# Residue changes in a nanobody against a Rhodospirillaceae tRNA 2-thiouridine synthesizing protein A

The target was tRNA 2-thiouridine synthesizing protein A from Rhodospirillaceae, and the binder was a nanobody.

Target sequence: MTATDPPNADRTADRVLDARDLRCPLPVLRARKVLVGMEAGAVLEVCANDPASVEDFRRFCEQGAADLVAQHAEGDGLYRHWLRRRPA

Starting nanobody sequence: QVQLQESGGGLVQAGGSLRLSCAASAAGSTIEYLGWYRQAPGKERAAAAAAYLGGGGYAADSVKGRFTISRDNAKNTVYLQMNSLKPEDTAVYYCAAVTDDNDSSLYWGQGTQVTVSS

All structures and binding effects described here were computed with a model; none were measured in the laboratory.

## CDR1 and the start of CDR2

The first design carried Y33I + A59W, with residues numbered sequentially along each chain. In the starting nanobody, Tyr33 in CDR1 lay against the target's Pro25 and Leu29, while Ala59 in CDR2 only grazed the target's Arg59. The pair is predicted to weaken binding, so the starting nanobody remained the current lead. The model did not settle on a reliable placement, so no new contacts can be read. Isoleucine is greasy but lacks tyrosine's aromatic ring, which may have mattered, though Trp59 could share the blame.

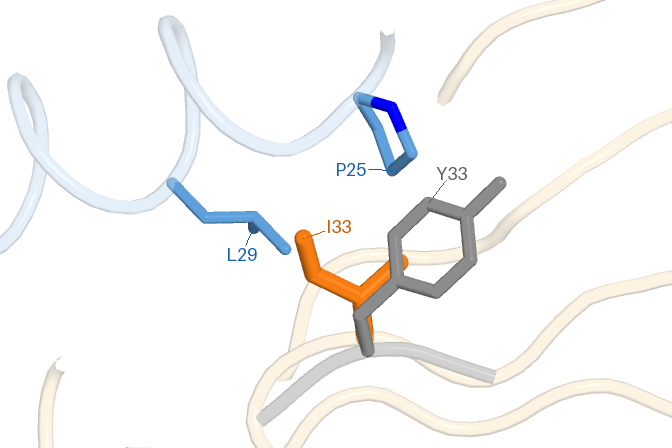
Y33I laid onto the earlier design's pose, with the old side chain in gray, the new one in orange and the target's Pro25 and Leu29 in blue. Only one of the repeated predictions is pictured each time, with dashes for its possible hydrogen bonds; the text goes by what most predictions agree on, which may be fewer bonds.

The next design combined Y52K + G57S, both in CDR2. Tyr52 rested on the target's Leu29, and the backbone of Gly57 hydrogen-bonded to the target's Gln63. Predicted binding was essentially unchanged, and the current lead was kept. Lys52 made only light contact with the target's Phe60 and Gln63, and Ser57 merely brushed Gln63. Elsewhere, the binder's Tyr37 gained a hydrogen bond to the backbone of the target's Cys24, which may have offset the losses.

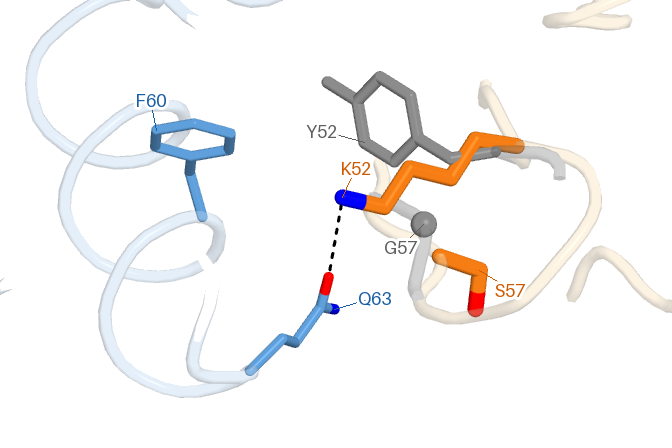
Y52K + G57S, with the old binder laid onto the new pose and the target's Phe60 and Gln63 drawn.

L53F + G54P followed, again in CDR2. The backbone of Leu53 hydrogen-bonded to the target's Arg32, whereas Gly54 had no steady contact. This design outperforms its predecessor in silico, and both changes were carried forward. Yet Phe53 touched Arg32 only lightly in the new model, and Pro54 made no steady contact. The contacts therefore do not explain the gain, nor can it be assigned to either change.

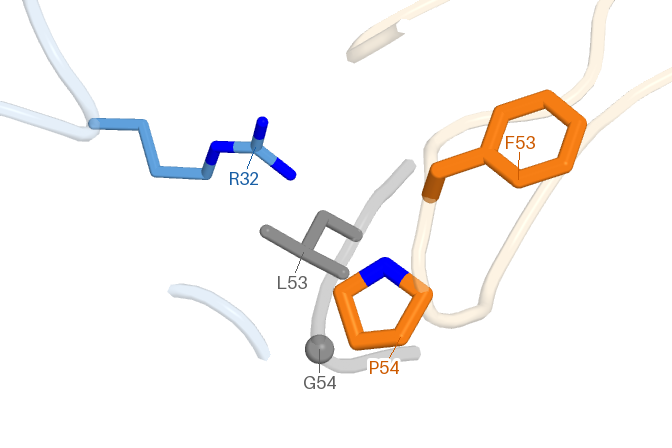
L53F + G54P beside the target's Arg32.

## CDR3 and the tyrosines of CDR1 and CDR2

D100R + S104G altered CDR3. The backbone of Asp100 hydrogen-bonded to the target's Lys33, and the side chain of Ser104 hydrogen-bonded to the target's Arg30. Together the changes are expected to reduce affinity, and the current lead stayed in place. Arg100 kept the backbone bond but brought its positive charge close to the target's Arg32; Gly104 lost the bond to Arg30 and only skimmed Leu26. Repulsion between like charges is one plausible cost, though the two changes were not separated.

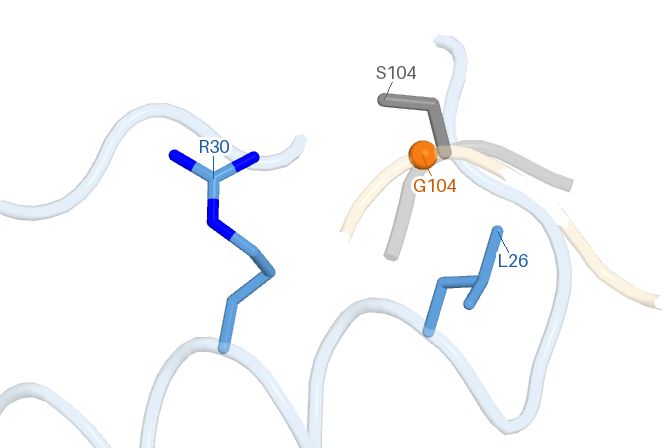
S104G near the target's Leu26 and Arg30.

Y33M + Y58I replaced two tyrosines. Tyr33 still covered the target's Pro25 and Leu29, and Tyr58 in CDR2 lay against the target's Arg59. Predicted binding is much weaker, so neither change was kept. With no dependable pose, the new contacts are unknown. Both replacements are nonpolar but not aromatic, so the loss of two rings may have contributed.

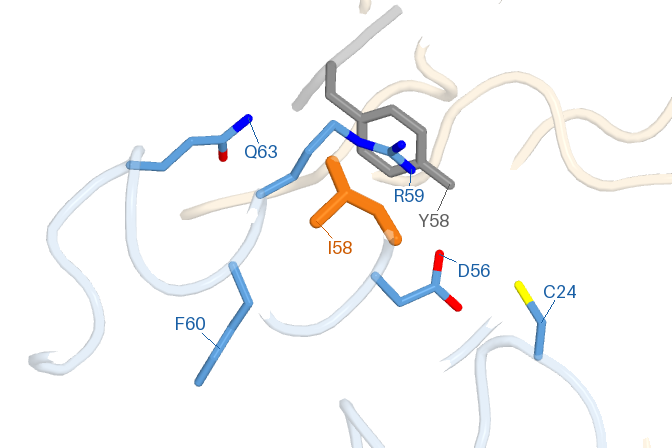
Y58I with the target's Cys24, Asp56, Arg59, Phe60 and Gln63.

Y52R + Y58L came next. In the current lead, Tyr52 covered the target's Val28 and Leu29, and Tyr58 again sat on Arg59. The design underperforms the current lead in silico and was set aside. Arg52 found no steady contact, while Leu58 stayed against Arg59. The backbone bond from Asp100 to Lys33 disappeared, as did the contact between the binder's Leu106 and the target's Leu26. Losing Tyr52's nonpolar contact may have hurt, although Lys52 had carried no clear predicted penalty in its own pairing.

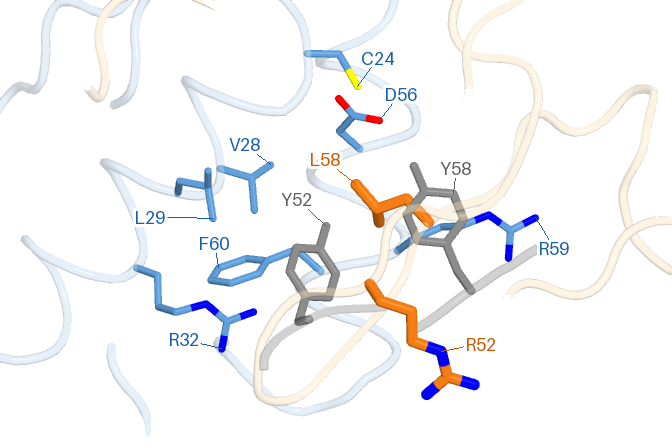
Y52R + Y58L with the target's Cys24, Val28, Leu29, Arg32, Asp56, Arg59 and Phe60.

Y33Q was tested alone, removing the tyrosine that covered the target's Pro25 and Leu29. This single change is predicted to weaken binding greatly, and Tyr33 was retained. The model gave no trustworthy placement for Gln33. A polar, non-aromatic side chain is probably a poor match for two nonpolar target residues.

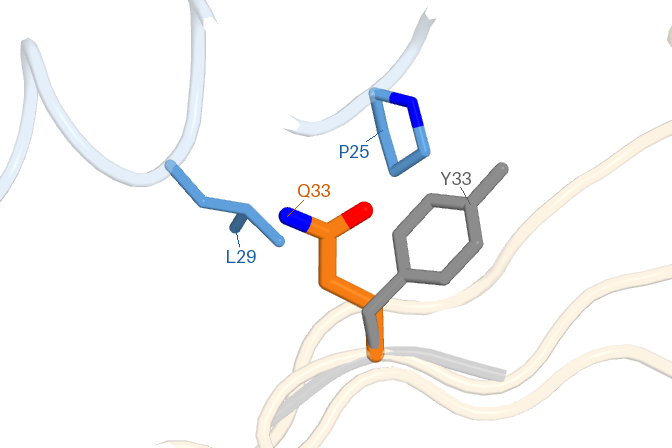
Y33Q laid onto the earlier design's pose, with the target's Pro25 and Leu29.

## The tip of CDR2 and residue 32

F53R + G57P returned to CDR2. Phe53 lightly touched the target's Arg32, and the backbone of Gly57 hydrogen-bonded to Gln63. Predicted binding was about the same, so the current lead did not change. Arg53 formed a salt bridge with the target's Asp56, and Pro57 preserved the backbone bond to Gln63. Pro54 now rested on the target's Arg32, but Tyr52 lost its contact with Leu29 and the binder's Lys64 came close to the like-charged Arg59. These gains and losses may have roughly cancelled.

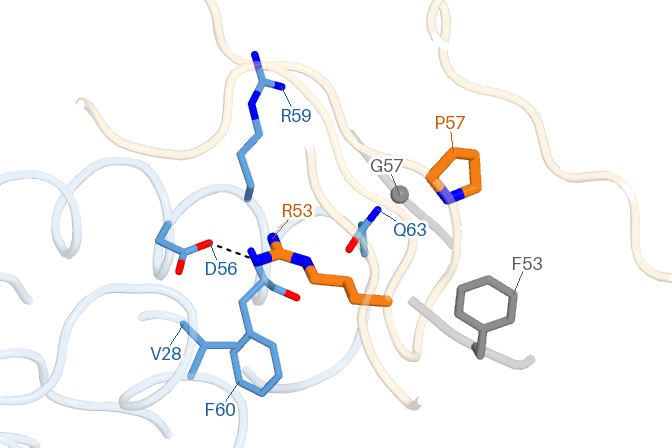
F53R + G57P, with the old binder laid onto the new pose and the target's Val28, Asp56, Arg59, Phe60 and Gln63 drawn.

E32L changed one CDR1 residue. Glu32 formed a salt bridge with the target's Lys33. The change is predicted to strengthen binding, and Leu32 joined the current lead. Leu32 lightly touched the target's Leu29 and Arg32, and the binder's Val98 gained contact with Pro25. The salt bridge was gone, along with Asp100's backbone bond to Lys33. Leucine's nonpolar character may suit the neighborhood of Leu29 better than a charge does.

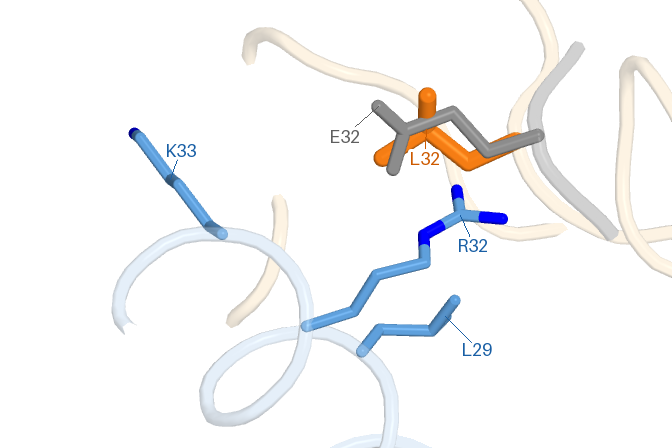
E32L with the target's Leu29, Arg32 and Lys33.

L32F + Y52V then altered both loops. Leu32 had its light contacts with Leu29 and Arg32, and Tyr52 covered Val28 and Leu29. Predicted binding is far weaker, and the current lead was left as it was. No reliable pose emerged to show what either new residue did. Valine is much smaller than tyrosine and may cover less of the nonpolar surface, but the effect of Phe32 remains unresolved.

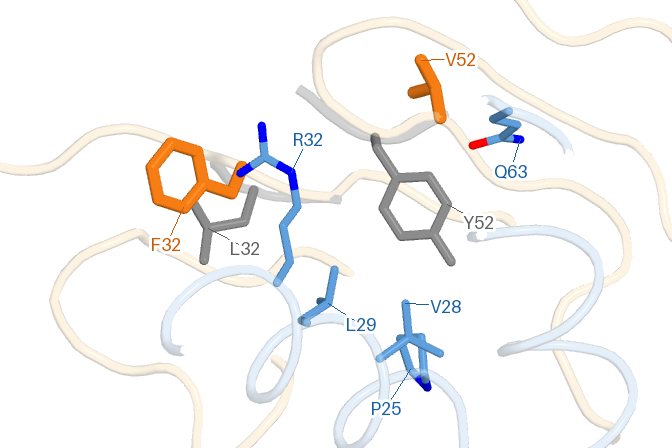
Y52V + L32F with the target's Pro25, Val28, Leu29, Arg32 and Gln63.

## CDR2 and CDR3 in combination

Y58L + S105Y paired a CDR2 change with one in CDR3. Tyr58 lay on the target's Arg59, and Ser105 only grazed Leu26. The design is expected to reduce affinity sharply and was not carried forward. Leu58 now made just slight contact with Gln63, and Tyr105 had no steady partner. Val98 lost Pro25, while the binder's Asp103 lost both its backbone bond to Arg30 and its packing there. Losing the aromatic contact with Arg59 may have contributed.

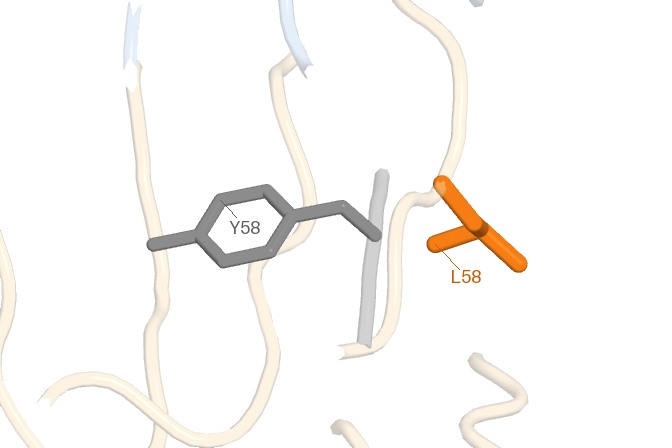
Y58L, with the old binder laid onto the new pose; no target residue is close enough to be drawn.

G57A + S104P changed the backbone-bonding glycine opposite Gln63 and the serine whose side chain hydrogen-bonded to Arg30. In silico, the pair falls far short of the current lead, which was retained. Its pose was too uncertain to interpret. Proline's side chain cannot replace serine's hydrogen bond, a possible cause that remains entangled with the change at position 57.

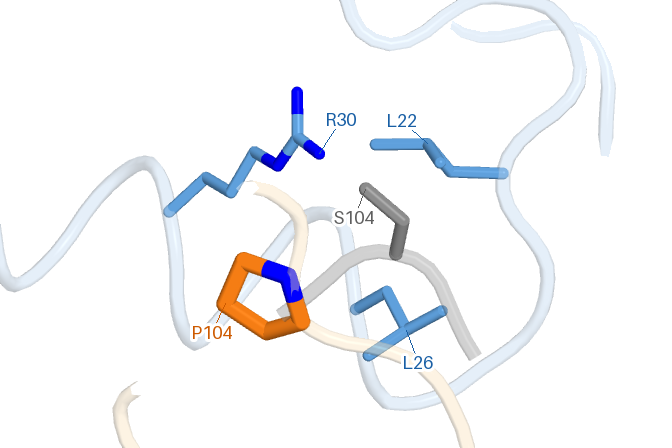
S104P laid onto the earlier design's pose, with the target's Leu22, Leu26 and Arg30.

F53M + G57F involved two backbone hydrogen bonds: Phe53's to the target's Arg32 and Gly57's to Gln63. The pair is predicted to weaken binding, so Phe53 and Gly57 stayed. Met53 and Phe57 retained only light contact with those same target residues. Loss of both backbone bonds is a likely factor.

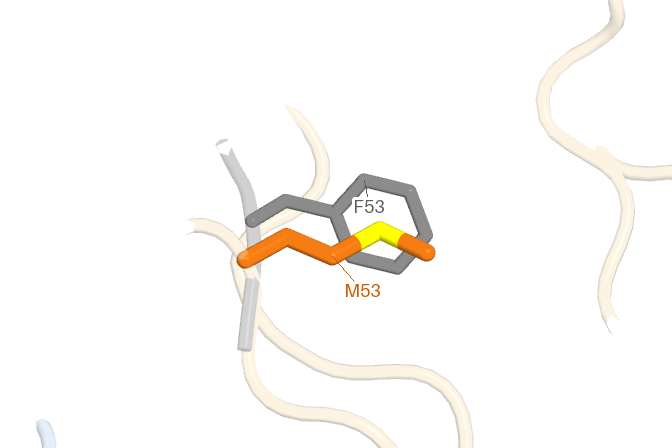
F53M; no target residue is close enough to be drawn.

Y33G + Y52A stripped back two tyrosines, one covering Pro25 and Leu29, the other Val28 and Leu29. Predicted binding is much weaker, and the current lead held. The whole pose shifted. Gly33 only grazed Leu29 and Ala52 had no steady contact. Phe53 moved against Val28, Arg32 and Phe60 but lost its backbone bond to Arg32, while Val98 left Pro25 and Leu26. Two small residues probably could not replace the area covered by the tyrosines.

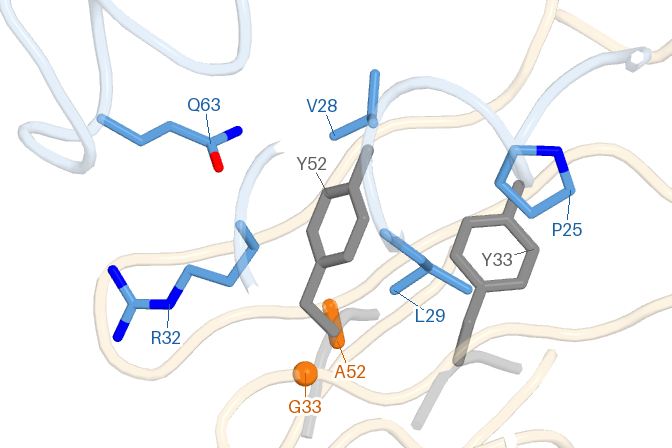
Y52A + Y33G with the target's Pro25, Val28, Leu29, Arg32 and Gln63.

Y58F + S105F exchanged the tyrosine on Arg59 and the serine that grazed Leu26 for phenylalanines. The design underperforms in silico, and neither change was adopted. Phe58 still lay against Arg59, and Phe105 still made only slight contact with Leu26. The listed contacts do not explain the loss.

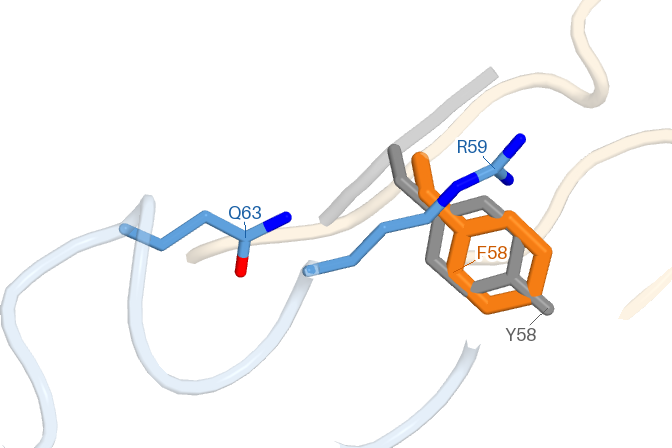
Y58F with the target's Arg59 and Gln63.

## The Gly56–Gly57 turn and the CDR borders

G56P + G57A changed neighboring CDR2 glycines. Gly56 lightly touched the target's Gln63, and Gly57's backbone hydrogen-bonded to it. The pair is predicted to strengthen binding greatly, and both changes entered the current lead. Pro56 settled against Phe60 and Gln63, while Ala57 had no steady contact. Tyr37 gained packing against Cys24 and a hydrogen bond to its backbone, and Tyr52 reached Pro25; Phe53's backbone bond to Arg32 was lost. Proline's nonpolar surface may suit Phe60, but the pair was not split.

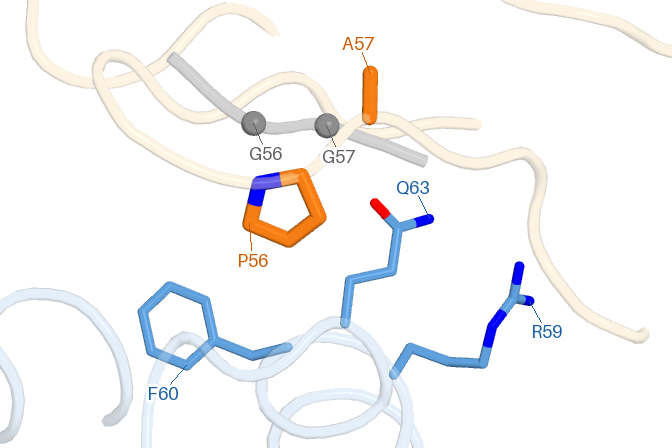
G56P + G57A with the target's Arg59, Phe60 and Gln63.

Y33M + L106Y tested CDR1 and CDR3 together. Tyr33 contacted Pro25 and Leu29; Leu106 contacted Pro25 and Leu26. Binding is predicted to be far weaker, so both original residues stayed. Met33 kept only Pro25. Tyr106 held its two partners and added hydrogen bonds to the backbones of the target's Arg23 and Cys24, while Tyr52 and Tyr58 each bonded to Asp56. Val98 lost Pro25, and Asp103 lost its packing on Arg30. The added polar contacts apparently did not make up for weakened packing.

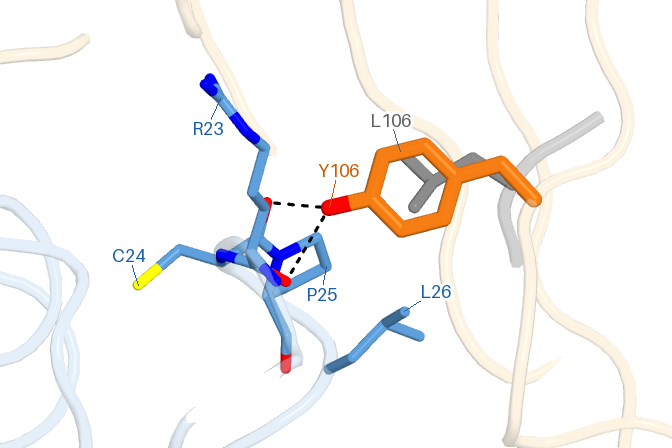
L106Y with the target's Arg23, Cys24, Pro25 and Leu26.

Y58E replaced the tyrosine on Arg59 with an acid. This lone change is expected to reduce affinity greatly, and Tyr58 was kept. Glu58 did form a salt bridge with Arg59 and a hydrogen bond to Gln63, but Tyr37 lost its packing on Cys24 and Tyr52 its contact with Phe60. The new charge pairing probably did not compensate for the lost aromatic ring and neighboring contacts.

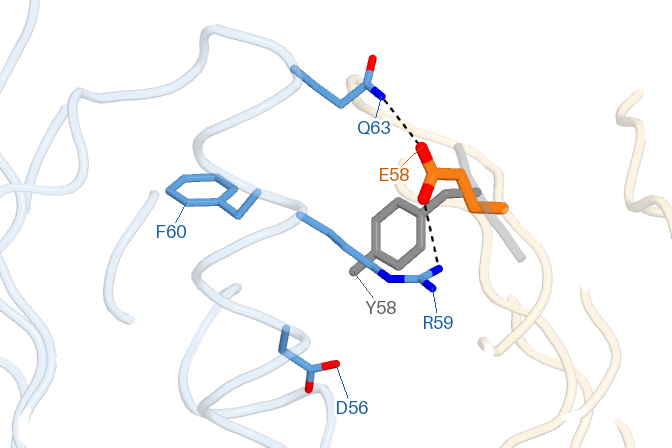
Y58E with the target's Asp56, Arg59, Phe60 and Gln63.

Y33F + L106F put phenylalanine at the two positions that contacted Pro25, together with Leu29 and Leu26 respectively. Predicted binding is much weaker, and the current lead stood. Both phenylalanines kept only Pro25. Leu32 gained Leu29 and Tyr58 bonded to Asp56, but Tyr37 lost Cys24, and the binder's Asp61 lost contact with Glu55 and its salt bridge with Arg58. These combined losses may outweigh the gains.

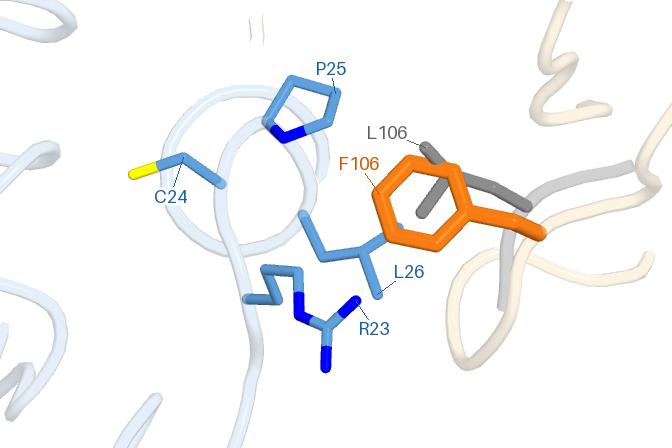
L106F with the target's Arg23, Cys24, Pro25 and Leu26.

The best design overall was therefore the starting nanobody with E32L + L53F + G54P + G56P + G57A. It is predicted to bind far more strongly than the start.

Final nanobody sequence: QVQLQESGGGLVQAGGSLRLSCAASAAGSTILYLGWYRQAPGKERAAAAAAYFPGPAYAADSVKGRFTISRDNAKNTVYLQMNSLKPEDTAVYYCAAVTDDNDSSLYWGQGTQVTVSS

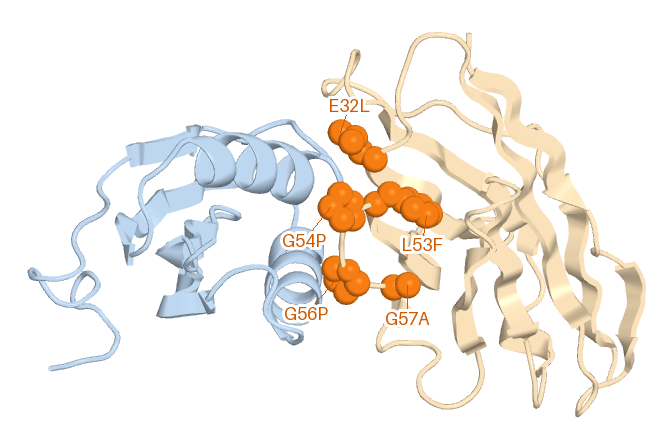
The whole final complex, with the target in pale blue, the binder in pale orange and the side chains that differ from the start as orange spheres.

## What this target wants from a binder

The predictions favor an aromatic, nonpolar core around the target's Pro25, Val28 and Leu29. Tyr33 is its clearest requirement: glutamine alone was heavily penalized, and designs with isoleucine, methionine, glycine or phenylalanine there also lost ground. Tyrosine is favored at position 52 too, but less certainly, because lysine was neutral in one pair. Leu106 and Val98 complete this surface; tyrosine or phenylalanine at 106 fared badly, but only alongside changes to Tyr33.

Tyr58 is favored against Arg59. Glutamate alone failed there despite its salt bridge, and isoleucine, leucine and phenylalanine appeared only in weaker pairs. At position 32, leucine is preferred to glutamate. Pro56 with Ala57 is favored beside Phe60 and Gln63, as is Phe53 with Pro54, although neither pair was separated.

Acidic Asp103 and Asp61 meet the basic residues Arg30, Lys33, Arg58 and Arg59 in the final model; neither was varied, so their importance is inferred from contacts alone. Ser104 is worth keeping for its bond to Arg30, though its replacements were tested only in pairs. The predictions advise against trading the core tyrosines for small or polar residues, against adding positive charge near Arg32 without an acidic partner, and against assuming that a new salt bridge or hydrogen bond will repay lost packing.